Designing a nanobody against a bacterial phosphatase-domain protein

The target is a protein from Rhodospirillales that contains a tyrosine-specific protein phosphatase domain. The site combines an acidic helical surface, exposed hydrophobic side chains and neighbouring loops. The binder is a 121-residue nanobody.

Target sequence, possibly one domain of the protein: MNESRPSALLHGSKNFRAVLPYQAADGRHLRSNILFRSGELSRLTETDLHVITQLNIKLICDLRTGREQSEFVSRWPEIANTKRLDLPNRDESDAGPHKIFELMKRHPGETGGLLAMDMLYRRKPKAFAKSLQMLFAALLQGDALPLLVHCHAGKDRTGFVVAMLLAAAGISRDDIIDDYIMSAHYFQAEHEAQNLAAWAKRSFGHEMHTDSTRPMVDTKRDYLEASLQEIDRGWGGVQAYLREAVGLTEADQTALQALLLL

Starting nanobody: QVQLVESGGGLVQAGGSLRLSCAASGFDIKINIAHWYRQAPGKEREWVAAIILGSGDGHYADSVKGRFTISRDNAKNTVYLQMNSLKPEDTAVYYCNVRALTEEGLIKKYWGQGTQVTVSS

In silico complex, binder last:
Amino acid sequence: MNESRPSALLHGSKNFRAVLPYQAADGRHLRSNILFRSGELSRLTETDLHVITQLNIKLICDLRTGREQSEFVSRWPEIANTKRLDLPNRDESDAGPHKIFELMKRHPGETGGLLAMDMLYRRKPKAFAKSLQMLFAALLQGDALPLLVHCHAGKDRTGFVVAMLLAAAGISRDDIIDDYIMSAHYFQAEHEAQNLAAWAKRSFGHEMHTDSTRPMVDTKRDYLEASLQEIDRGWGGVQAYLREAVGLTEADQTALQALLLL
Amino acid sequence: QVQLVESGGGLVQAGGSLRLSCAASGFDIKINIAHWYRQAPGKEREWVAAIILGSGDGHYADSVKGRFTISRDNAKNTVYLQMNSLKPEDTAVYYCNVRALTEEGLIKKYWGQGTQVTVSS
Repeated sequence: MNESRPSALLHGSKNFRAVLPYQAADGRHLRSNILFRSGELSRLTETDLHVITQLNIKLICDLRTGREQSEFVSRWPEIANTKRLDLPNRDESDAGPHKIFELMKRHPGETGGLLAMDMLYRRKPKAFAKSLQMLFAALLQGDALPLLVHCHAGKDRTGFVVAMLLAAAGISRDDIIDDYIMSAHYFQAEHEAQNLAAWAKRSFGHEMHTDSTRPMVDTKRDYLEASLQEIDRGWGGVQAYLREAVGLTEADQTALQALLLL
Repeated sequence: QVQLVESGGGLVQAGGSLRLSCAASGFDIKINIAHWYRQAPGKEREWVAAIILGSGDGHYADSVKGRFTISRDNAKNTVYLQMNSLKPEDTAVYYCNVRALTEEGLIKKYWGQGTQVTVSS
């Protein structure tokens, strides 16, 4: 098999891709080229801007913090008529970098990285409930598709939000996880582990071994499963979570599915 | 017509090893992810492992981590599951499943017929 990495759609953004046209429970399929996901967009090339113009993206949902947005200012085609929705989130319990570093100090090496990721993913359902409500409202107002959802790496925050979009469309849990783990295909994980270690030393003066940072840049099925298990435990399932925590009514969900599915 | 054929199952003593194969034919499709599932008698089917064909990255259920290895041979259009340190609780029918992009641009799921694995104590 001459299986290689898929052709890069963009050169200046990591993890940029179209969400594939998975089949929903009712037999319809997600429309092709309607949902996109990505890492940050500060390094887009001129060729990338031409590609993005042809995608005709109507709404960008940026999940990054204000600091990330200031440090990594997105490039975008000047002629594109694209709306922007900024949804930087604050977890009520705020699991900020201090809790991550403390956890990793207590559990050096790979174990600490894995525990940090488990903690971060279990907090996402509560942390993103309001952001999801705002995103669904924007989609239902119209002229919001195709949609691009992105964060810094396009893996964690984007992965959870895209998972909830697919769940709202009626896509199965197995297919949701398949879409999430495709991020492993679009990264050079060893380089990302080194970059994270360098950032931690520069920003906080902490020496972090790549054994500790490697789990944090990996894409593992267990990471998204931790969010889904938290949803199961807290609400009894993803549809209840969408209804109760996110506020997506049955009528809203039906309307959203008419926009997303064929 | 896409067909998936599992092979390599059988009876093995606890602690032993087996290698399952899943050969795909019907070459009008592009496979991007392959899975192994298993179903023990009286139980619901459970996910075991997945491989992303482009990167070769493998993912595993907790119950099999460290004992099972998923791999592929692109030239033979075949996915493998190497099962080591087998336990009686690994006894099940093992199913290959692939996600493939059709010529129409849709994702379809294809299942094999299954291969029986029996681990005696």

Every structure and binding outcome here is predicted, not measured. Numbering runs sequentially along each chain, without an antibody scheme, and residues belong to the nanobody unless marked as the target's.

At the start, the binding loops CDR1 and CDR2 cover target Asp178, Ile181, Met182 and His185. CDR3 offers positive charges to target Asp175 and Asp178, and hydrophobic side chains to target Leu20, Pro21, Tyr22 and His29. Each variant is built on, and compared with, the best design so far, called the incumbent.

1. Ser55Tyr + Leu106Asn. Ser55 in CDR2 rests against target His185, with a backbone hydrogen bond, while Leu106 in CDR3 leans on target His29. The variant is predicted to be a severely compromised binder and is discarded. It has no reliable pose to inspect, but crowding by tyrosine or loss of leucine's hydrophobic surface could be responsible.

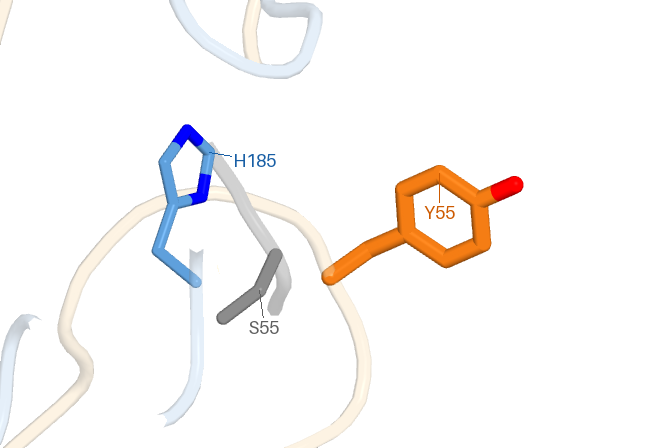
Ser55Tyr beside target His185, laid onto the earlier design's pose, with the old side chain gray, the new one orange and target residues blue. Only one of the repeated predictions is pictured each time, with dashes for its possible hydrogen bonds; the text goes by what most predictions agree on, which may be fewer bonds.

2. Ser55Thr + Lys109Phe. Ser55 touches target His185, and Lys109 in CDR3 hydrogen-bonds to target Ser172 and forms a salt bridge with target Asp175. The computed binding outlook is strongly negative, so the starting design stays. No dependable pose emerges. Phenylalanine can make neither of lysine's polar interactions, a plausible cost, although threonine may contribute.

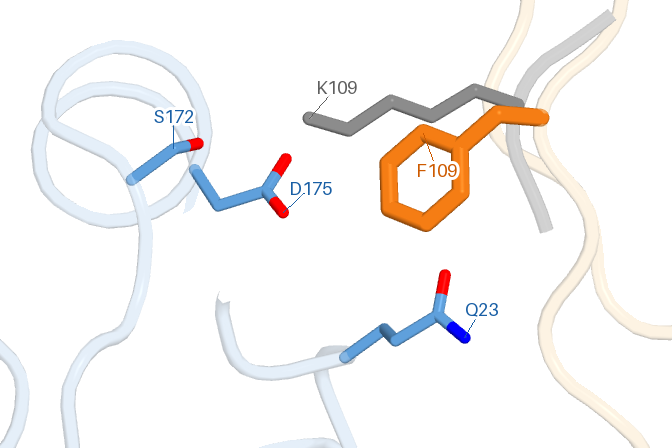
Lys109Phe laid onto the earlier design's pose, with target Gln23, Ser172 and Asp175.

3. His35Arg + Ile52Met. His35 in CDR1 hydrogen-bonds to target Asp178, and Ile52 in CDR2 covers target Ile181, Met182 and His185. Following these substitutions, predicted binding is greatly reduced, and both are dropped. The variant cannot be placed with confidence. Arginine suits aspartate in charge, but either new side chain may be the wrong shape for this surface.

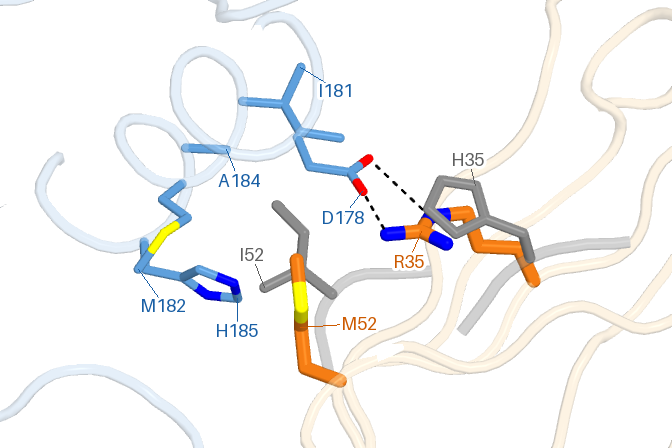
His35Arg and Ile52Met with target Asp178, Ile181, Met182, Ala184 and His185.

4. His59Ile + Arg99Lys. His59 in CDR2 lies against target Ile181, and Arg99 in CDR3 forms salt bridges with target Asp175 and Asp178. As a result of the pair, predicted affinity decreases sharply, leaving the incumbent in place. The pose is too uncertain to explain why. One substitution removes a polar ring and the other keeps a charge, but their effects cannot be separated here.

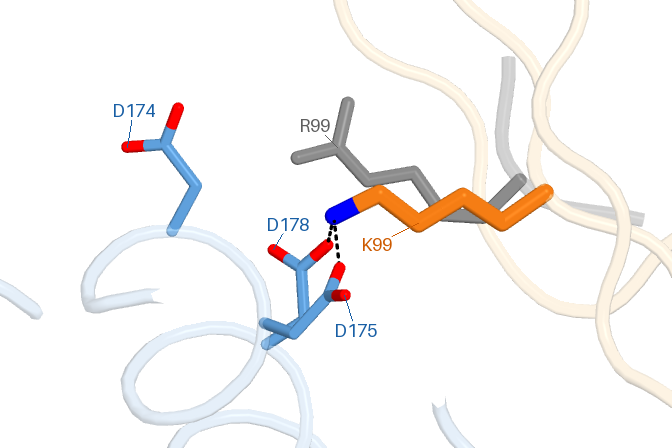
Arg99Lys with target Asp174, Asp175 and Asp178.

5. Asn32Met + Arg99Lys + Ile107Met. Asn32 in CDR1 has no consistent partner, Arg99 pairs with target Asp175 and Asp178, and Ile107 in CDR3 covers target Leu20, Pro21 and Tyr22. Binding is expected to improve greatly, and this variant becomes the incumbent.

Met32 reaches target Leu20. Lys99 keeps arginine's partners and adds target Asp174, engaging both its charge and its backbone. Met107 preserves the loop packing and gains a backbone hydrogen bond to target His29. Elsewhere, Ile33 leaves target Met182, and Lys65 approaches the like-charged target Lys220. Flexible methionines may fit the loop better, and lysine the acidic cluster, but the credit belongs to the set. Since lysine is acceptable here, His59Ile becomes the likelier problem in variant 4.

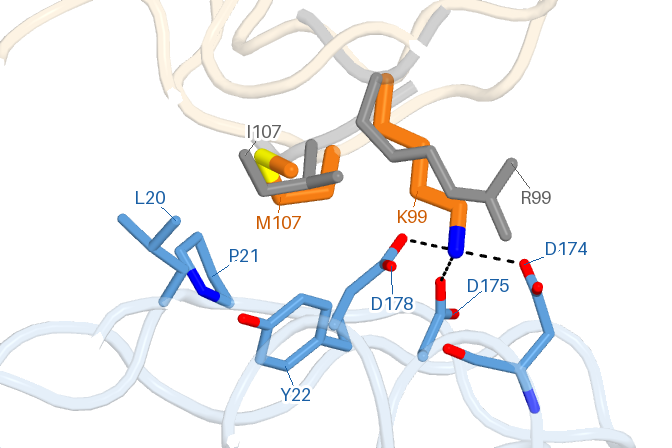
Ile107Met and Arg99Lys with target Leu20, Pro21, Tyr22, Asp174, Asp175 and Asp178.

6. Gly54Arg + Ser55Ile + Gly105Asn. In the incumbent's CDR2, Gly54 grazes target Ser4 and Arg5, and Ser55 now only brushes that arginine. Gly105 in CDR3 skims target Pro21 and Ser32. The variant is modelled as a compromised binder and is set aside. Ile55 meets target His185, Arg54 grazes target Tyr186, and Asn105 stays peripheral. Lys109 gains a salt bridge with target Asp174, but Ile33 loses target Ile181. Replacing flexible glycines may strain the loops for little return.

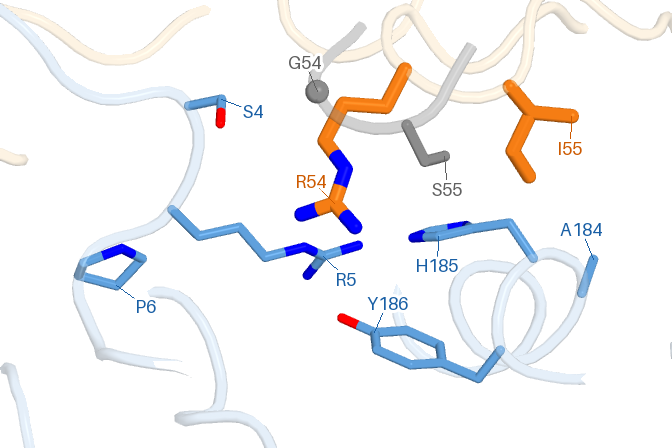
Gly54Arg and Ser55Ile with target Ser4, Arg5, Pro6, Ala184, His185 and Tyr186.

7. Leu101Phe + Met107Glu. Leu101 in CDR3 touches target Pro21, while Met107 covers target Leu20, Pro21 and Tyr22 and hydrogen-bonds to target His29. The predicted outlook is strongly negative, and neither substitution is kept. Phe101 spreads across the same hydrophobic patch. Glu107 retains target Tyr22 and bonds to the backbone of target Gln23, but sits near target Asp175. Ile33 again loses target Ile181. Repulsion between the acids probably outweighs any benefit from the ring.

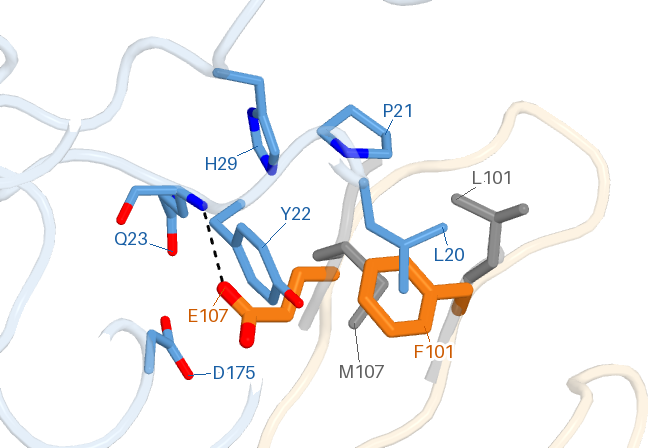
Met107Glu and Leu101Phe with target Leu20, Pro21, Tyr22, Gln23, His29 and Asp175.

8. Leu53Ala. Leu53 in CDR2 makes no lasting contact with the target. Following the substitution, computed binding is essentially unaltered, and the incumbent keeps its leucine. Ala53 brushes target His185, while His59 slips off target Ile181. The larger side chain appears dispensable.

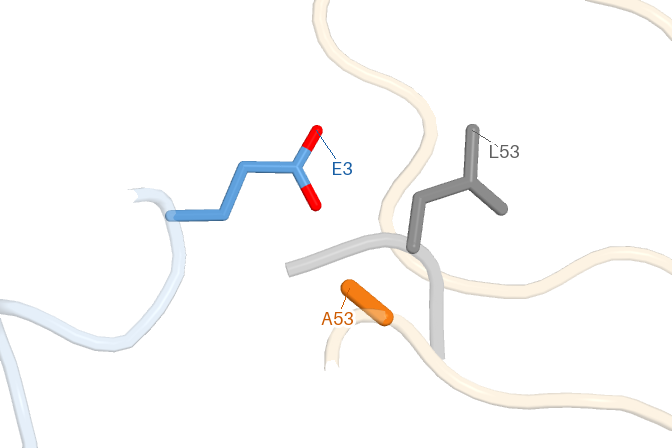
Leu53Ala with target Glu3.

9. Ser55Asn + Lys99Arg. Ser55 grazes target Arg5, and Lys99 engages target Asp174, Asp175 and Asp178. As a result of these changes, modelled affinity decreases steeply, and the variant is rejected. Asn55 only skims target Ala184 and His185, and Arg99 misses target Asp174. Met32 also loses target Leu20, and Ile52 loses target Met182. Arginine's broad, flat tip may fit the acidic cluster less well than lysine's compact one, though asparagine could share the blame.

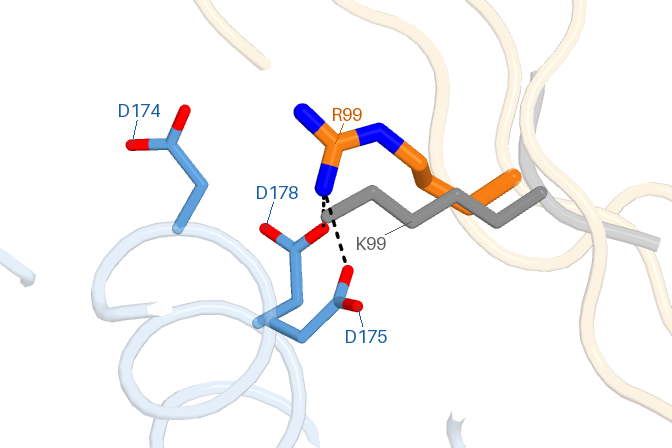
Lys99Arg with target Asp174, Asp175 and Asp178.

10. Met32Val + Lys99Arg + Met107Ile. Both methionines lie against the loop carrying target Leu20, and Lys99 sits among the target's aspartates. Binding is expected to deteriorate greatly, so the incumbent stands. Val32 scarcely reaches target Leu20, Arg99 again misses target Asp174, and Ile107 keeps its packing without the bond to target His29. Ile33 and Leu101 lose target Ile181 and Pro21, respectively. This near reversal of variant 5 supports that set without singling out a member.

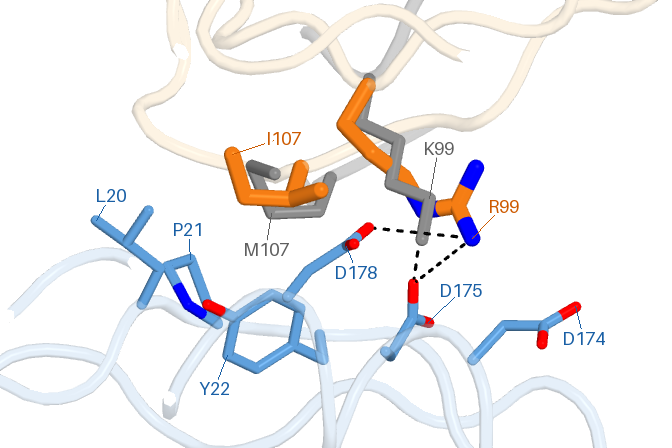
Met107Ile and Lys99Arg with target Leu20, Pro21, Tyr22, Asp174, Asp175 and Asp178.

11. Gly58Thr. Gly58 in CDR2 has no regular target partner. The variant is predicted to be an improved binder and becomes the incumbent. Thr58 has no partner either, but its neighbour Asp57 gains a hydrogen bond to the backbone of target His185. Threonine allows fewer backbone conformations than glycine, so it may help indirectly by holding Asp57 in position.

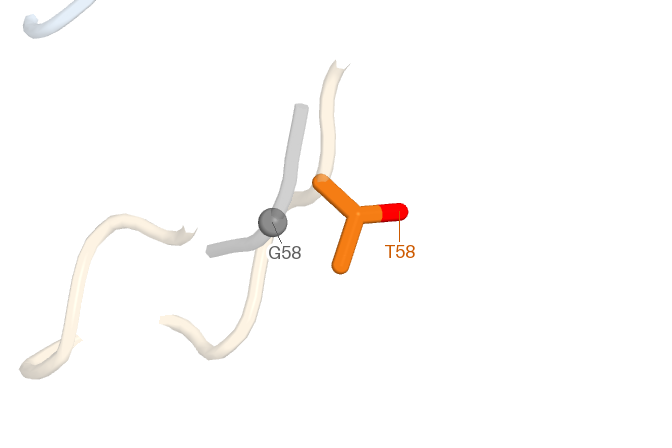
Gly58Thr, with no target residue close enough to draw.

12. Lys30Ile. Lys30 in CDR1 makes no sustained contact in the incumbent. The computed binding outlook is neutral, and lysine stays. Ile30 finds no steady partner either, which probably explains why exchanging a charge for a hydrophobic group matters so little.

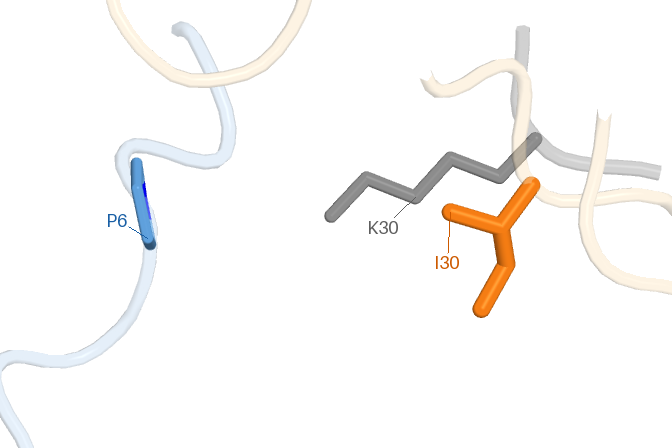
Lys30Ile with target Pro6.

13. Gly54Phe + Leu101Tyr. Gly54 now has no stable contact, and Leu101 rests on target Pro21. Following these substitutions, predicted binding is much reduced, and both are dropped. Tyr101 keeps leucine's partner, while Phe54 presses against target Ser4, Arg5, Pro6 and His185. The nanobody shifts, bringing Lys30 and Met32 onto target Ser4 as Ile33 loses target Ile181 and Ile52 loses target Met182. New contacts at the edge seem a poor exchange for packing on the helix.

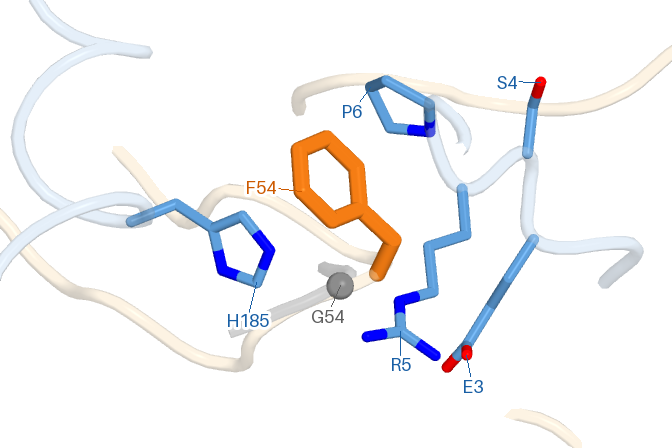
Gly54Phe with target Glu3, Ser4, Arg5, Pro6 and His185.

14. Lys99Arg + Met107Ile + Lys109Arg. Lys99 engages the target's acidic cluster, Met107 covers its hydrophobic loop patch, and Lys109 contacts target Ser172, Asp174 and Asp175. As a result of the substitutions, computed affinity decreases sharply, and the incumbent remains. There is no trustworthy pose to interpret. Every charge is preserved, which suggests that side-chain shape matters in this part of CDR3.

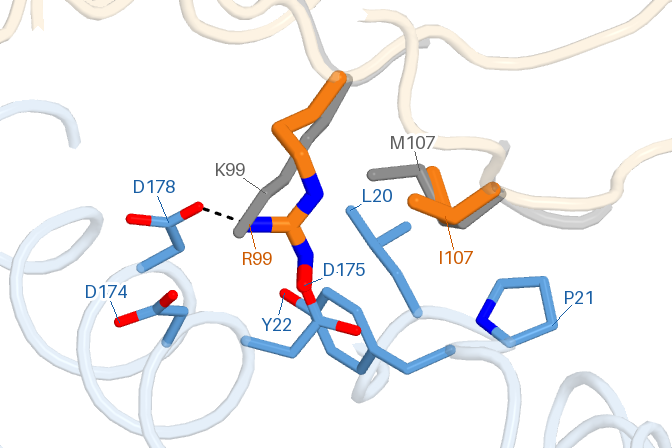
Met107Ile and Lys99Arg with target Leu20, Pro21, Tyr22, Asp174, Asp175 and Asp178.

15. Leu53Ala + Leu106Phe. Leu53 has no steady partner, and Leu106 leans on target His29. Binding is expected to improve, and both substitutions enter the incumbent. Ala53 stays unengaged, while Phe106 spans target Pro21 and His29. The gain comes despite lost hydrogen bonds from framework Tyr37 to target Asp174 and from Met107 to target His29. Because Leu53Ala alone is neutral in variant 8, the broader aromatic surface is the likelier cause.

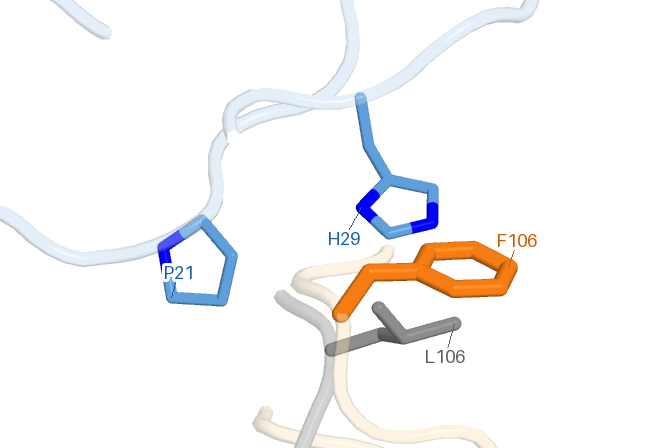
Leu106Phe with target Pro21 and His29.

16. Asp57Leu + Phe106Gln. Asp57 in CDR2 touches target His185 and bonds to its backbone, while Phe106 covers target Pro21 and His29. The variant is modelled as a severely compromised binder and is discarded. Leu57 keeps the packing, but its side chain cannot hydrogen-bond, and Gln106 loses target Pro21. Met107 regains its bond to target His29, apparently too little to offset one or both losses.

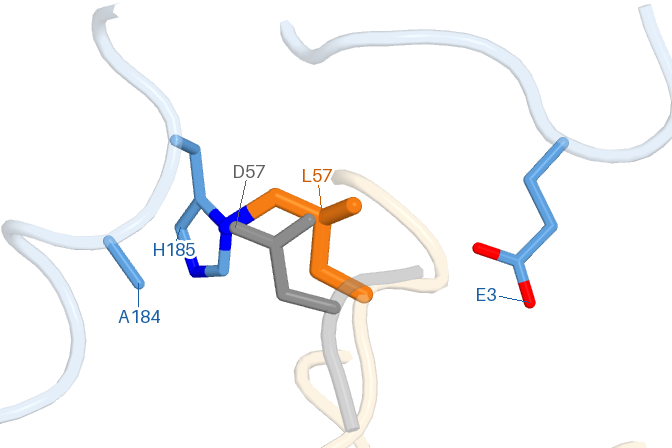
Asp57Leu with target Glu3, Ala184 and His185.

17. Ile52Trp. Ile52 sits against target Ile181 and Met182. The predicted binding outlook is negative, so isoleucine stays. Trp52 contacts target Asp178, Met182 and His185, and the pose moves. Ile33 loses target Ile181, Leu101 loses target Pro21, and Asp57 loses its bond to target His185. Tryptophan is probably too bulky to fit without displacing the rest of the interface.

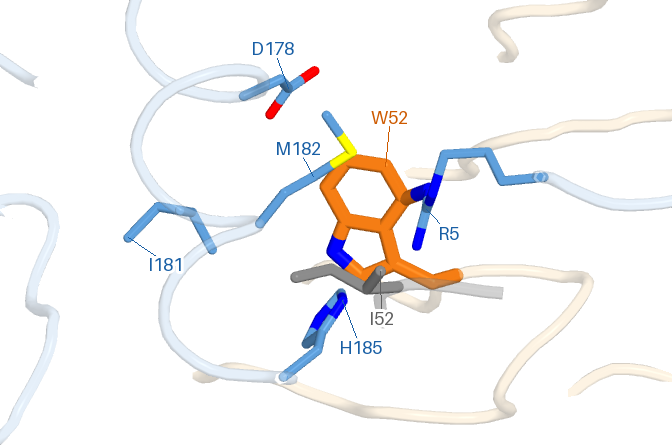
Ile52Trp with target Arg5, Asp178, Ile181, Met182 and His185.

The best design overall is variant 15, carrying Asn32Met + Leu53Ala + Gly58Thr + Arg99Lys + Leu106Phe + Ile107Met. It has a confidently modelled interface and is predicted to bind far better than the starting nanobody.

Final sequence: QVQLVESGGGLVQAGGSLRLSCAASGFDIKIMIAHWYRQAPGKEREWVAAIIAGSGDTHYADSVKGRFTISRDNAKNTVYLQMNSLKPEDTAVYYCNVKALTEEGFMKKYWGQGTQVTVSS

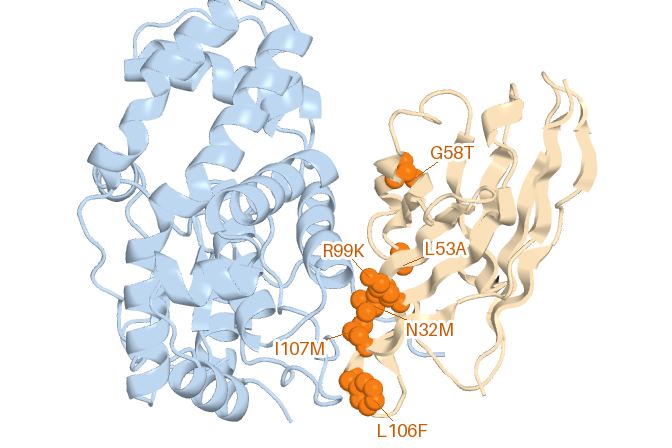
The whole final complex, with the target pale blue, the nanobody pale orange and side chains that differ from the start as orange spheres.

Against the acidic cluster of target Asp174, Asp175 and Asp178, the predictions favor Lys99 and Lys109, supported by a hydrogen bond from His35. Against target Leu20, Pro21, Tyr22 and His29, they favor a hydrophobic cover of flexible Met32 and Met107, aliphatic Leu101 and aromatic Phe106. On target Ile181 and Met182, they favor the moderate bulk of Ile33, Ile52 and His59. Nearby, Asp57 bonds to the backbone of target His185, perhaps steadied by Thr58. Binder positions 30 and 53 appear tolerant.

The predictions disfavor tryptophan at binder position 52. With less certainty, because the substitutions come in combinations, they also argue against an acid at 107, arginine at 99, polar amides at 106, large residues at 54 and replacements for Ser55. Overall, they favor a binder that holds the acidic cluster and both hydrophobic patches together, without added bulk that shifts it off the helix.